The starting design is a 66-residue minibinder that rests two helices against a DsrE family protein from Gammaproteobacteria. All structures and binding outcomes described here are computed, and none has been measured in an assay.

Target sequence: MLLGFATWIGSGAVHADANEQVASLLRAQSAPPGVVFEVVTGDPAGLRRVIPRIKGWVARLHARFPGLGIAVVSHGMEQFALQSSARDSRGEVHRQVRSLVRDEEVSLHVCGTFADWHGVPPESFPDYVGVSASGPAQLNDYEALGYVRIRL

Starting binder sequence: MLTEEETESLFEGLIEELEIFEEFAEAAKGSSEELYELFKDIVEKIKKSLEENYPEEYRERLRRKA

Predicted complex (target, then binder):
Amino acid sequence: MLLGFATWIGSGAVHADANEQVASLLRAQSAPPGVVFEVVTGDPAGLRRVIPRIKGWVARLHARFPGLGIAVVSHGMEQFALQSSARDSRGEVHRQVRSLVRDEEVSLHVCGTFADWHGVPPESFPDYVGVSASGPAQLNDYEALGYVRIRL
Amino acid sequence: MLTEEETESLFEGLIEELEIFEEFAEAAKGSSEELYELFKDIVEKIKKSLEENYPEEYRERLRRKA
Repeated sequence: MLLGFATWIGSGAVHADANEQVASLLRAQSAPPGVVFEVVTGDPAGLRRVIPRIKGWVARLHARFPGLGIAVVSHGMEQFALQSSARDSRGEVHRQVRSLVRDEEVSLHVCGTFADWHGVPPESFPDYVGVSASGPAQLNDYEALGYVRIRL
Repeated sequence: MLTEEETESLFEGLIEELEIFEEFAEAAKGSSEELYELFKDIVEKIKKSLEENYPEEYRERLRRKA
């Protein structure tokens, strides 16, 4: 009897949460090719809770693997907190993102397609925020490079 | 002119976004009419983009789900 039929049924295995996925990488003998964190929520205020978590993980990953490539892609309602017009009202999020980009060399992206559907032009985001044509496509490109994709 | 690989990546990206916001809408149903309407509007925008830019790919995807 061929085992191939059984493996098709099992392909829907439960993924570990983001904490466990990062912990597993930190225990590994060698660095992954890179790590990309995915943020997609329905909450316009969502970056306030997720960016501090990402900062903590980036610090630990870089302590373990100096120079590890790390990216962040935000493509939900939370991405609009990164508009320049929100710099004062979302000041802590902007300070933390600037630190991620400039101090930790994290590549950070928002989704241009999602912004376009909301009438938000790419010029409304500050220079420390990359605007990808498509957030999901950007994530697929990182995965094609061997990046470990971790969805929060 | 996009390559076949680039076209497939963009199409699959829209399908993934559609599924995510359909789940958000379902989760809001019965608990927040305001959030439900917001997420349904996003879902319709994604469907319109799929119909306009990837009509054959989207029709085939819908046929498989039927």

From the binder's first helix, Leu14 lies against target Trp117, Glu16 pairs with target Arg149, and Glu17 hydrogen-bonds to target His75. Further along, Ile20, Phe21 and Phe24 cover target Val40, Thr41, Gly42, Phe114 and Arg151. From the second helix, Phe39 meets target Gly42, while Ile42, Lys45 and Ile46 sit against the target helix carrying Phe114, Trp117 and His118. This design serves as the first lead.

## Glu17 to Lys

Mutating Glu17 to Lys yields a much looser binder in the prediction. The glutamate both packs against and hydrogen-bonds to His75 in a target loop, whereas the variant cannot be placed reliably. Lysine reverses the charge and cannot accept a hydrogen bond, so it probably makes a poor partner for this histidine.

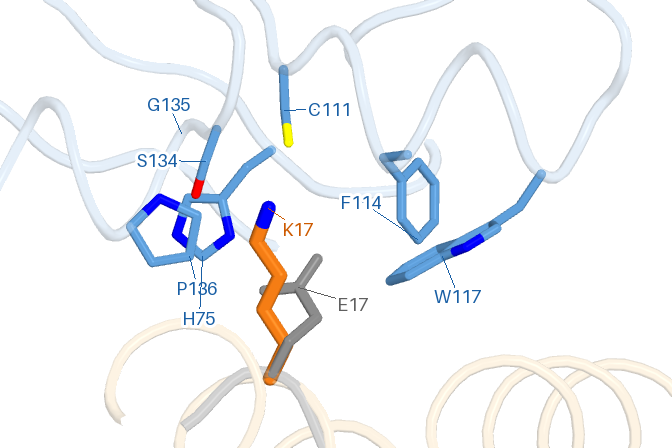
Glu17 to Lys, overlaid on the earlier pose near target His75, with the old side chain gray, the new one orange and target residues blue. Only one of the repeated predictions is pictured each time, with dashes for its possible hydrogen bonds; the description keeps to bonds found in a majority of the models.

## Phe21 to Trp

The binder bearing Phe21 to Trp is predicted to stick far less well than the current lead. Phe21, on the first helix, lies against target Phe114. With tryptophan, no dependable binding arrangement emerges. The residue is still aromatic, but its larger ring may not fit among the present neighbours.

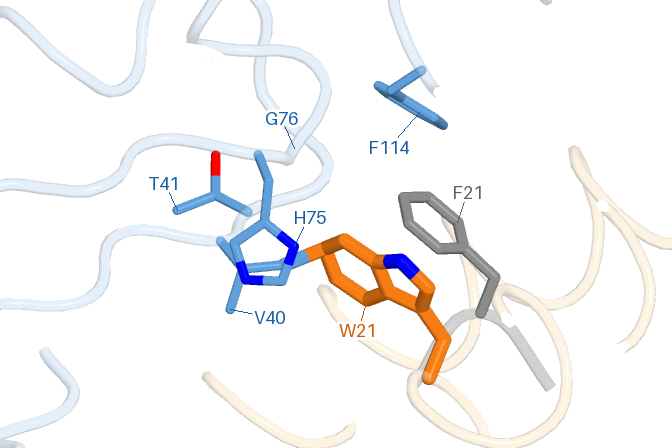
Phe21 to Trp, with target Val40, His75 and Phe114.

## Ile20 to Met

If Ile20 is changed to Met, binding is expected to be much poorer. The isoleucine packs against target Val40 and Arg151, and the methionine variant's placement is uncertain. Since both residues are hydrophobic, the site may need the compact, branched shape that a flexible methionine lacks.

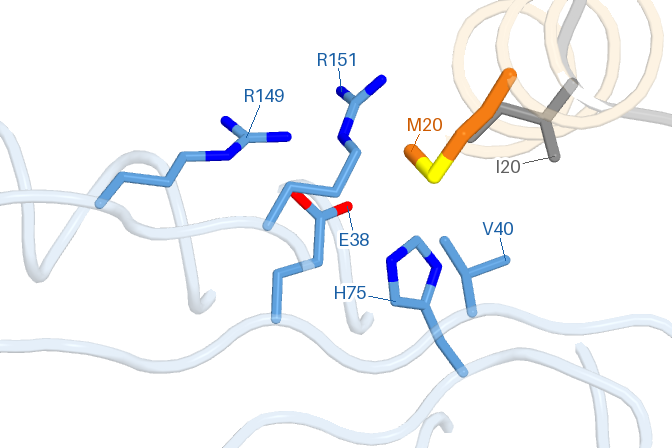
Ile20 to Met, with target Val40 and Arg151.

## Ser9 to Gln

The Ser9 to Gln variant is expected to bind far worse. Ser9, early in the first helix, only grazes target Ala137 and Asn140, and the variant has no trustworthy bound model. Losing such faint contacts hardly explains the result; glutamine may be too long for the space.

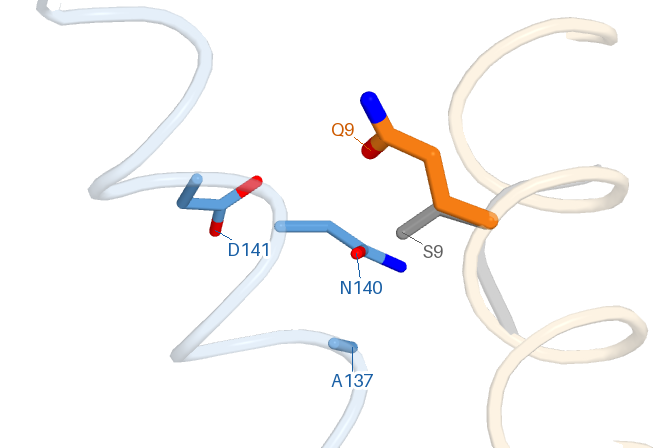
Ser9 to Gln, overlaid on the earlier pose beside target Ala137, Asn140 and Asp141.

## Glu17 to Met and Lys45 to Ile

Between the current lead and a variant combining Glu17 to Met with Lys45 to Ile, the better predicted binder is the lead. Met17 packs on target Phe114 and Pro136, giving up the glutamate's hold on target His75. Ile45 touches target Trp117, as the lysine does. Trading a hydrogen bond for nonpolar contact could be the cost, but the paired mutations cannot be judged separately here.

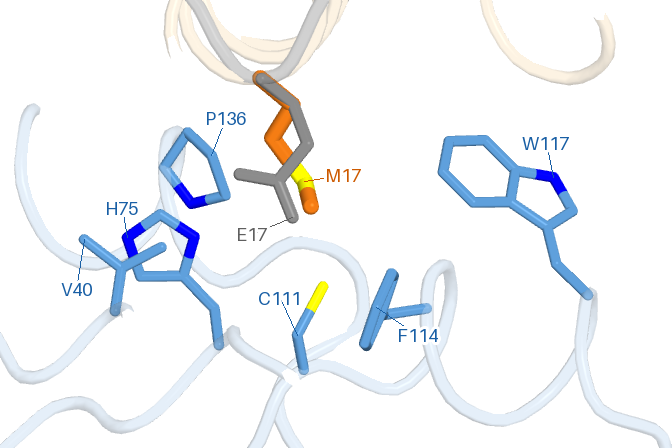
Glu17 to Met, with target His75, Phe114 and Pro136.

## Phe24 to Tyr

Changing Phe24 to Tyr gives a far weaker predicted binder. The phenylalanine covers the target loop of Val40, Thr41 and Gly42, but the tyrosine variant finds no convincing position. The added hydroxyl may crowd the loop or be buried without a hydrogen-bonding partner.

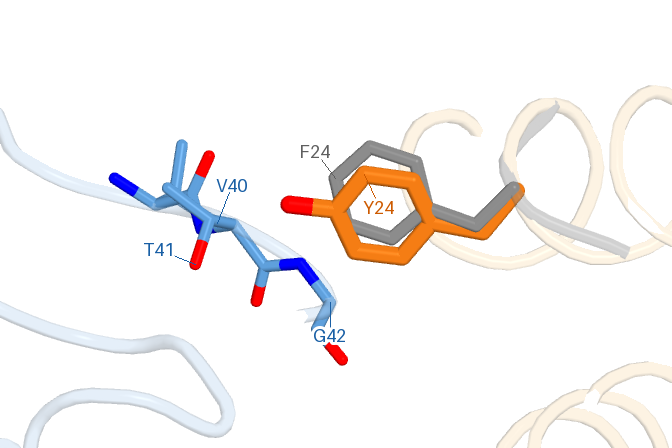
Phe24 to Tyr, overlaid on the earlier pose beside target Val40, Thr41 and Gly42.

## Glu16 to Gln

With Glu16 mutated to Gln, the binder is predicted to hold the target better than the current lead. The glutamate forms a salt bridge with target Arg149 but also lies near target Glu38, another negative charge. Glutamine hydrogen-bonds to target Arg149 and Asn140 and packs against target Pro136. The neutral amide, which can both donate and accept hydrogen bonds, probably relieves the repulsion while keeping the arginine engaged. This variant becomes the current lead.

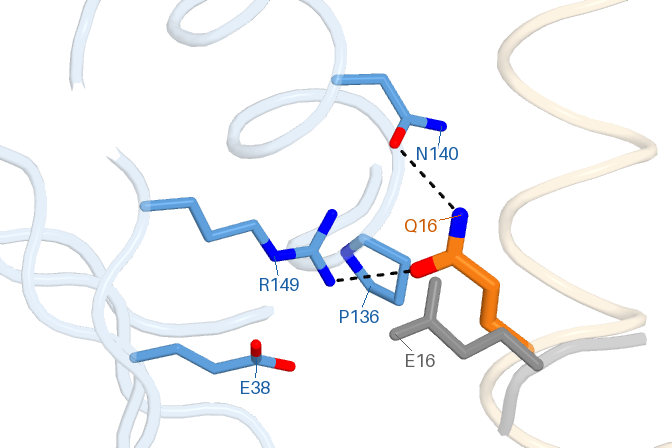
Glu16 to Gln, with target Glu38, Pro136, Asn140 and Arg149.

## Glu17 to Ala

If Glu17 is replaced by Ala, binding is expected to fall sharply. In the current lead, the glutamate hydrogen-bonds to target His75 and packs against both it and target Pro136. The alanine variant cannot be positioned with confidence, and a methyl group is presumably too short to replace those contacts. Like lysine and methionine, it also lacks the carboxylate that engages the histidine.

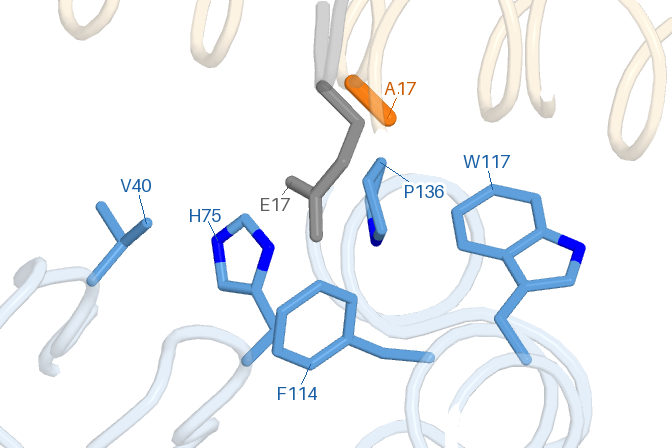
Glu17 to Ala, with target His75 and Pro136.

## Ile46 to Met

The Ile46 to Met variant is predicted to bind much less well. Ile46 reaches from the second helix to the ring of target Trp117, whereas the variant yields no reliable complex. As at binder position 20, a branched side chain may present a firmer packing surface than methionine does.

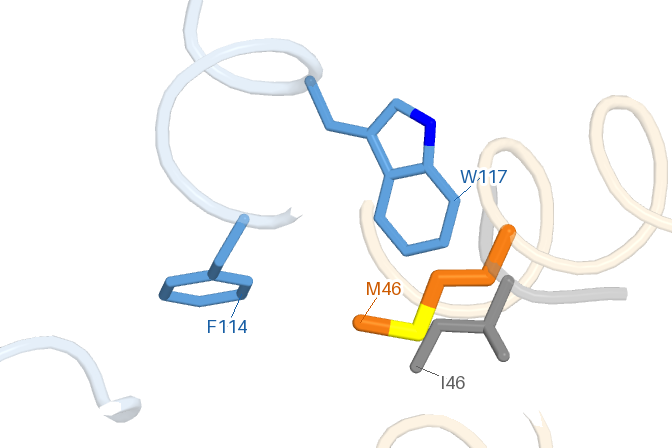
Ile46 to Met, with target Phe114 and Trp117.

## Ile42 to Leu

Of the current lead and the Ile42 to Leu variant, the lead is predicted to bind better by a wide margin. Leucine touches target Phe114 and His118, just as isoleucine does. Elsewhere, however, binder Gln16 loses its hydrogen bond to target Asn140, and binder Lys45 leaves target Trp117. Moving the side chain's branch point seems to disturb the fit well beyond this position.

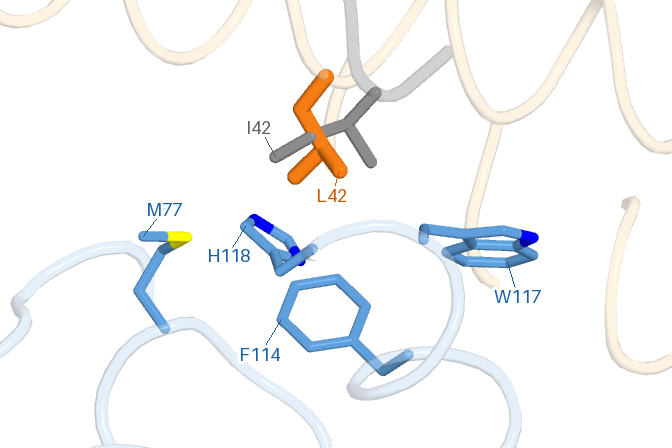
Ile42 to Leu, with target Phe114, Trp117 and His118.

## Ser9 to Pro

Ser9 to Pro produces a much looser binder, according to the calculation. The serine now brushes target Ala137, Asn140 and Asp141, and the proline variant has no well-defined bound position. Proline offers no hydrogen bonds to this polar patch and, lacking a backbone NH, may distort the binder's first helix.

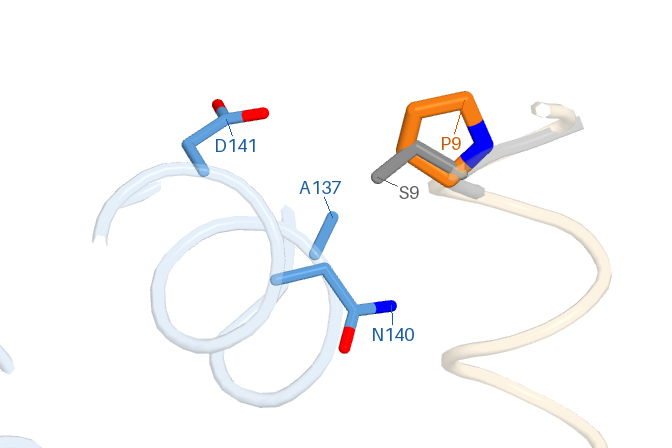
Ser9 to Pro, with target Ala137, Asn140 and Asp141.

## Ser9 to Asn

The binder carrying Ser9 to Asn is predicted to stick far better than the current lead. Where serine makes only glancing contact, asparagine packs against target Ala137, hydrogen-bonds to its backbone, and also hydrogen-bonds to target Asn140 and Asp141. Glutamine offers the same amide on a chain one carbon longer and fares badly on the earlier lead, so reach appears to matter as much as polarity. This variant becomes the current lead.

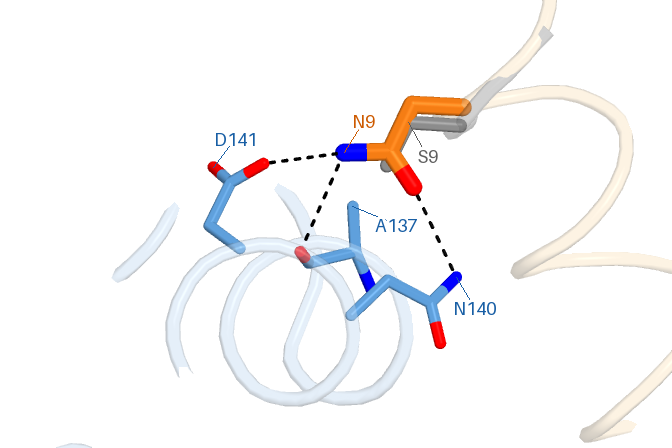
Ser9 to Asn, with target Ala137, Asn140 and Asp141.

## Ile20 to Asp

If Ile20 becomes Asp, the computed binding is far poorer. The isoleucine rests on target Val40 and Arg151, and the variant has no credible placement. Although aspartate might be expected to pair with the arginine, it removes nonpolar surface from the valine and brings negative charge into the neighbourhood of target Glu38. Either could outweigh the attraction.

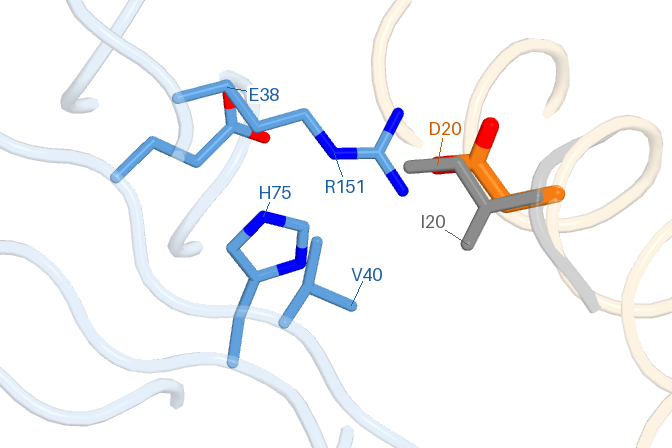
Ile20 to Asp, overlaid on the earlier pose beside target Glu38, Val40 and Arg151.

## Phe21 to Trp and Phe39 to Ala

The variant combining Phe21 to Trp with Phe39 to Ala is predicted to bind the target more tightly. In the current lead, Phe21 touches target Val40 and Phe114, and Phe39 touches target Gly42. Trp21 keeps the phenylalanine's partners and extends to target Thr41 and Gly42. Ala39 makes no lasting contact with the target, and binder Phe24 loses touch with target Gly42.

Since tryptophan alone fares badly in the starting design, shrinking its neighbour on the second helix plausibly makes room for it. This remains an inference, because Phe39 to Ala is not tested alone and the lead has changed in between. Both mutations are carried forward in the new lead.

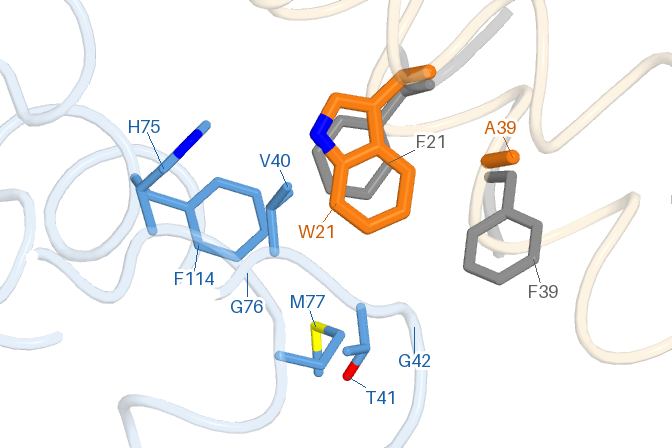
Phe21 to Trp and Phe39 to Ala, with target Val40, Thr41, Gly42 and Phe114.

## Ile20 to Asp alongside Trp21

Set against an Ile20 to Asp variant, the current lead is by far the better predicted binder. Isoleucine still packs on target Val40 and Arg151, and aspartate again leaves the placement unresolved. The apparent need for a branched, nonpolar residue persists beside the larger ring at binder position 21.

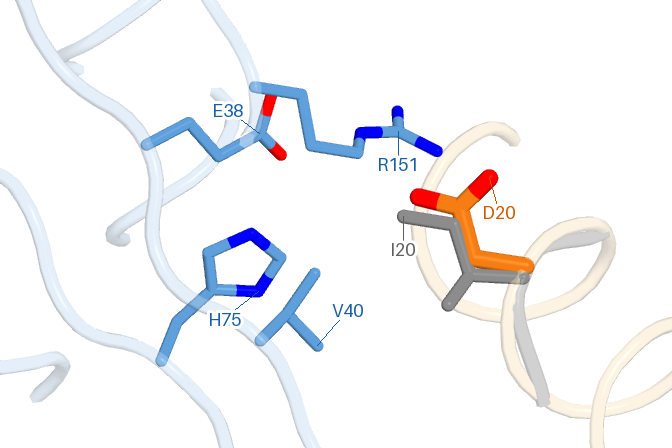
Ile20 to Asp, overlaid on the preceding lead's pose beside target Val40 and Arg151.

## Leu14 to His

Mutating Leu14 to His yields a binder predicted to be about equivalent to the current lead. Histidine retains the leucine's contact with target Trp117 and adds target Thr113, while binder Glu17 and Ser49 also come to touch the tryptophan. The extra contacts may be offset by the cost of shielding a more polar ring from water. The lead keeps Leu14.

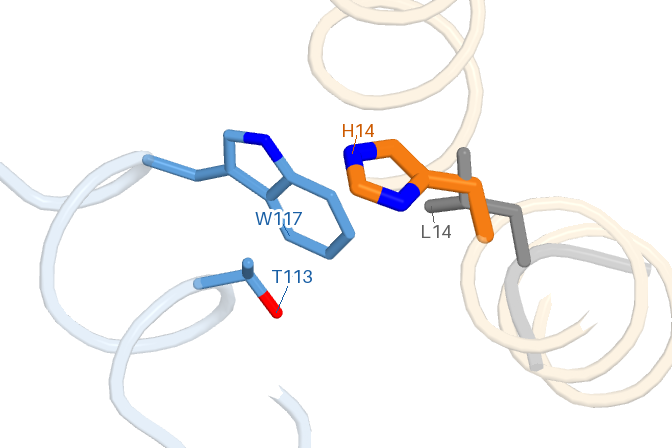
Leu14 to His, with target Thr113 and Trp117.

## Lys45 to Ile

The binder bearing Lys45 to Ile alone is expected to stick far worse than the current lead. Lysine lies against target Trp117, but isoleucine keeps no stable target contact. The binder shifts, and its Trp21 loses target Val40. Lysine's long chain may suit the tryptophan's ring better. Ile45 does reach that ring in the earlier variant with Met17, so its effect seems to depend on the surrounding residues.

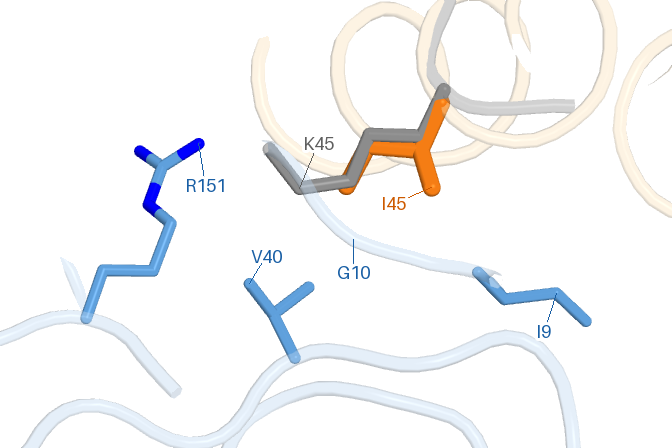
Lys45 to Ile, with the old binder overlaid on the new pose and target Ile9, Gly10, Val40 and Arg151 drawn.

## Gly13 to Tyr

If Gly13 is changed to Tyr, much poorer binding is predicted. This first-helix glycine skims target Pro136, Ala137 and Asn140, and no reliable arrangement is found for the variant. The light contact probably reflects a close approach of the binder's backbone, leaving too little room for an aromatic ring.

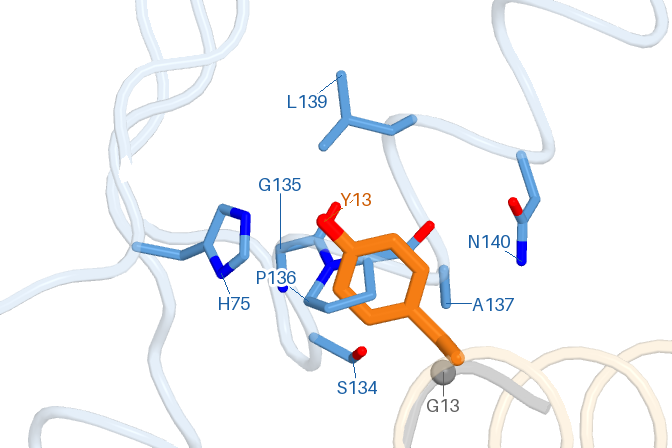
Gly13 to Tyr, overlaid on the earlier pose beside target Pro136, Ala137 and Asn140.

## The resulting design

The best design overall carries Ser9 to Asn, Glu16 to Gln, Phe21 to Trp and Phe39 to Ala. It is predicted to bind far better than the starting design, and its interface is modelled with confidence.

Final binder sequence: MLTEEETENLFEGLIQELEIWEEFAEAAKGSSEELYELAKDIVEKIKKSLEENYPEEYRERLRRKA

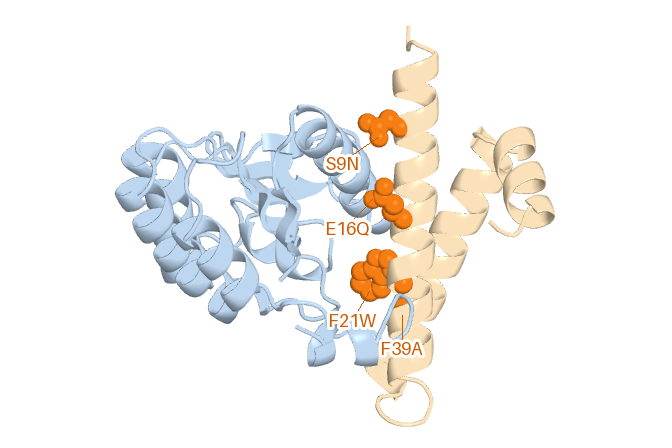
The final complex, with the target pale blue, the binder pale orange and side chains that differ from the start as orange spheres.

On the polar side of the site, the predictions favor amides of the appropriate length: binder Asn9 against target Ala137, Asn140 and Asp141, and binder Gln16 against target Asn140 and Arg149, avoiding a negative charge near target Glu38. They also favor keeping binder Glu17 for target His75 and leaving the binder's Gly13 small.

The rest of the interface appears to depend on shape. Around target Val40, the favored binder residues are a branched Ile20, a Phe24 without a hydroxyl, and Trp21 paired with a small Ala39, while binder Leu38 covers target Gly42 and Met77. Along the target helix bearing Phe114, Trp117 and His118, the predictions favor binder Ile42, Lys45 and Ile46, with leucine or histidine at position 14. They weigh against glutamine or proline at binder position 9, bulk at 13, aspartate at 20, and enlarging 21 on its own. Even conservative replacements of the interface isoleucines, by methionine or leucine, are predicted to weaken binding greatly.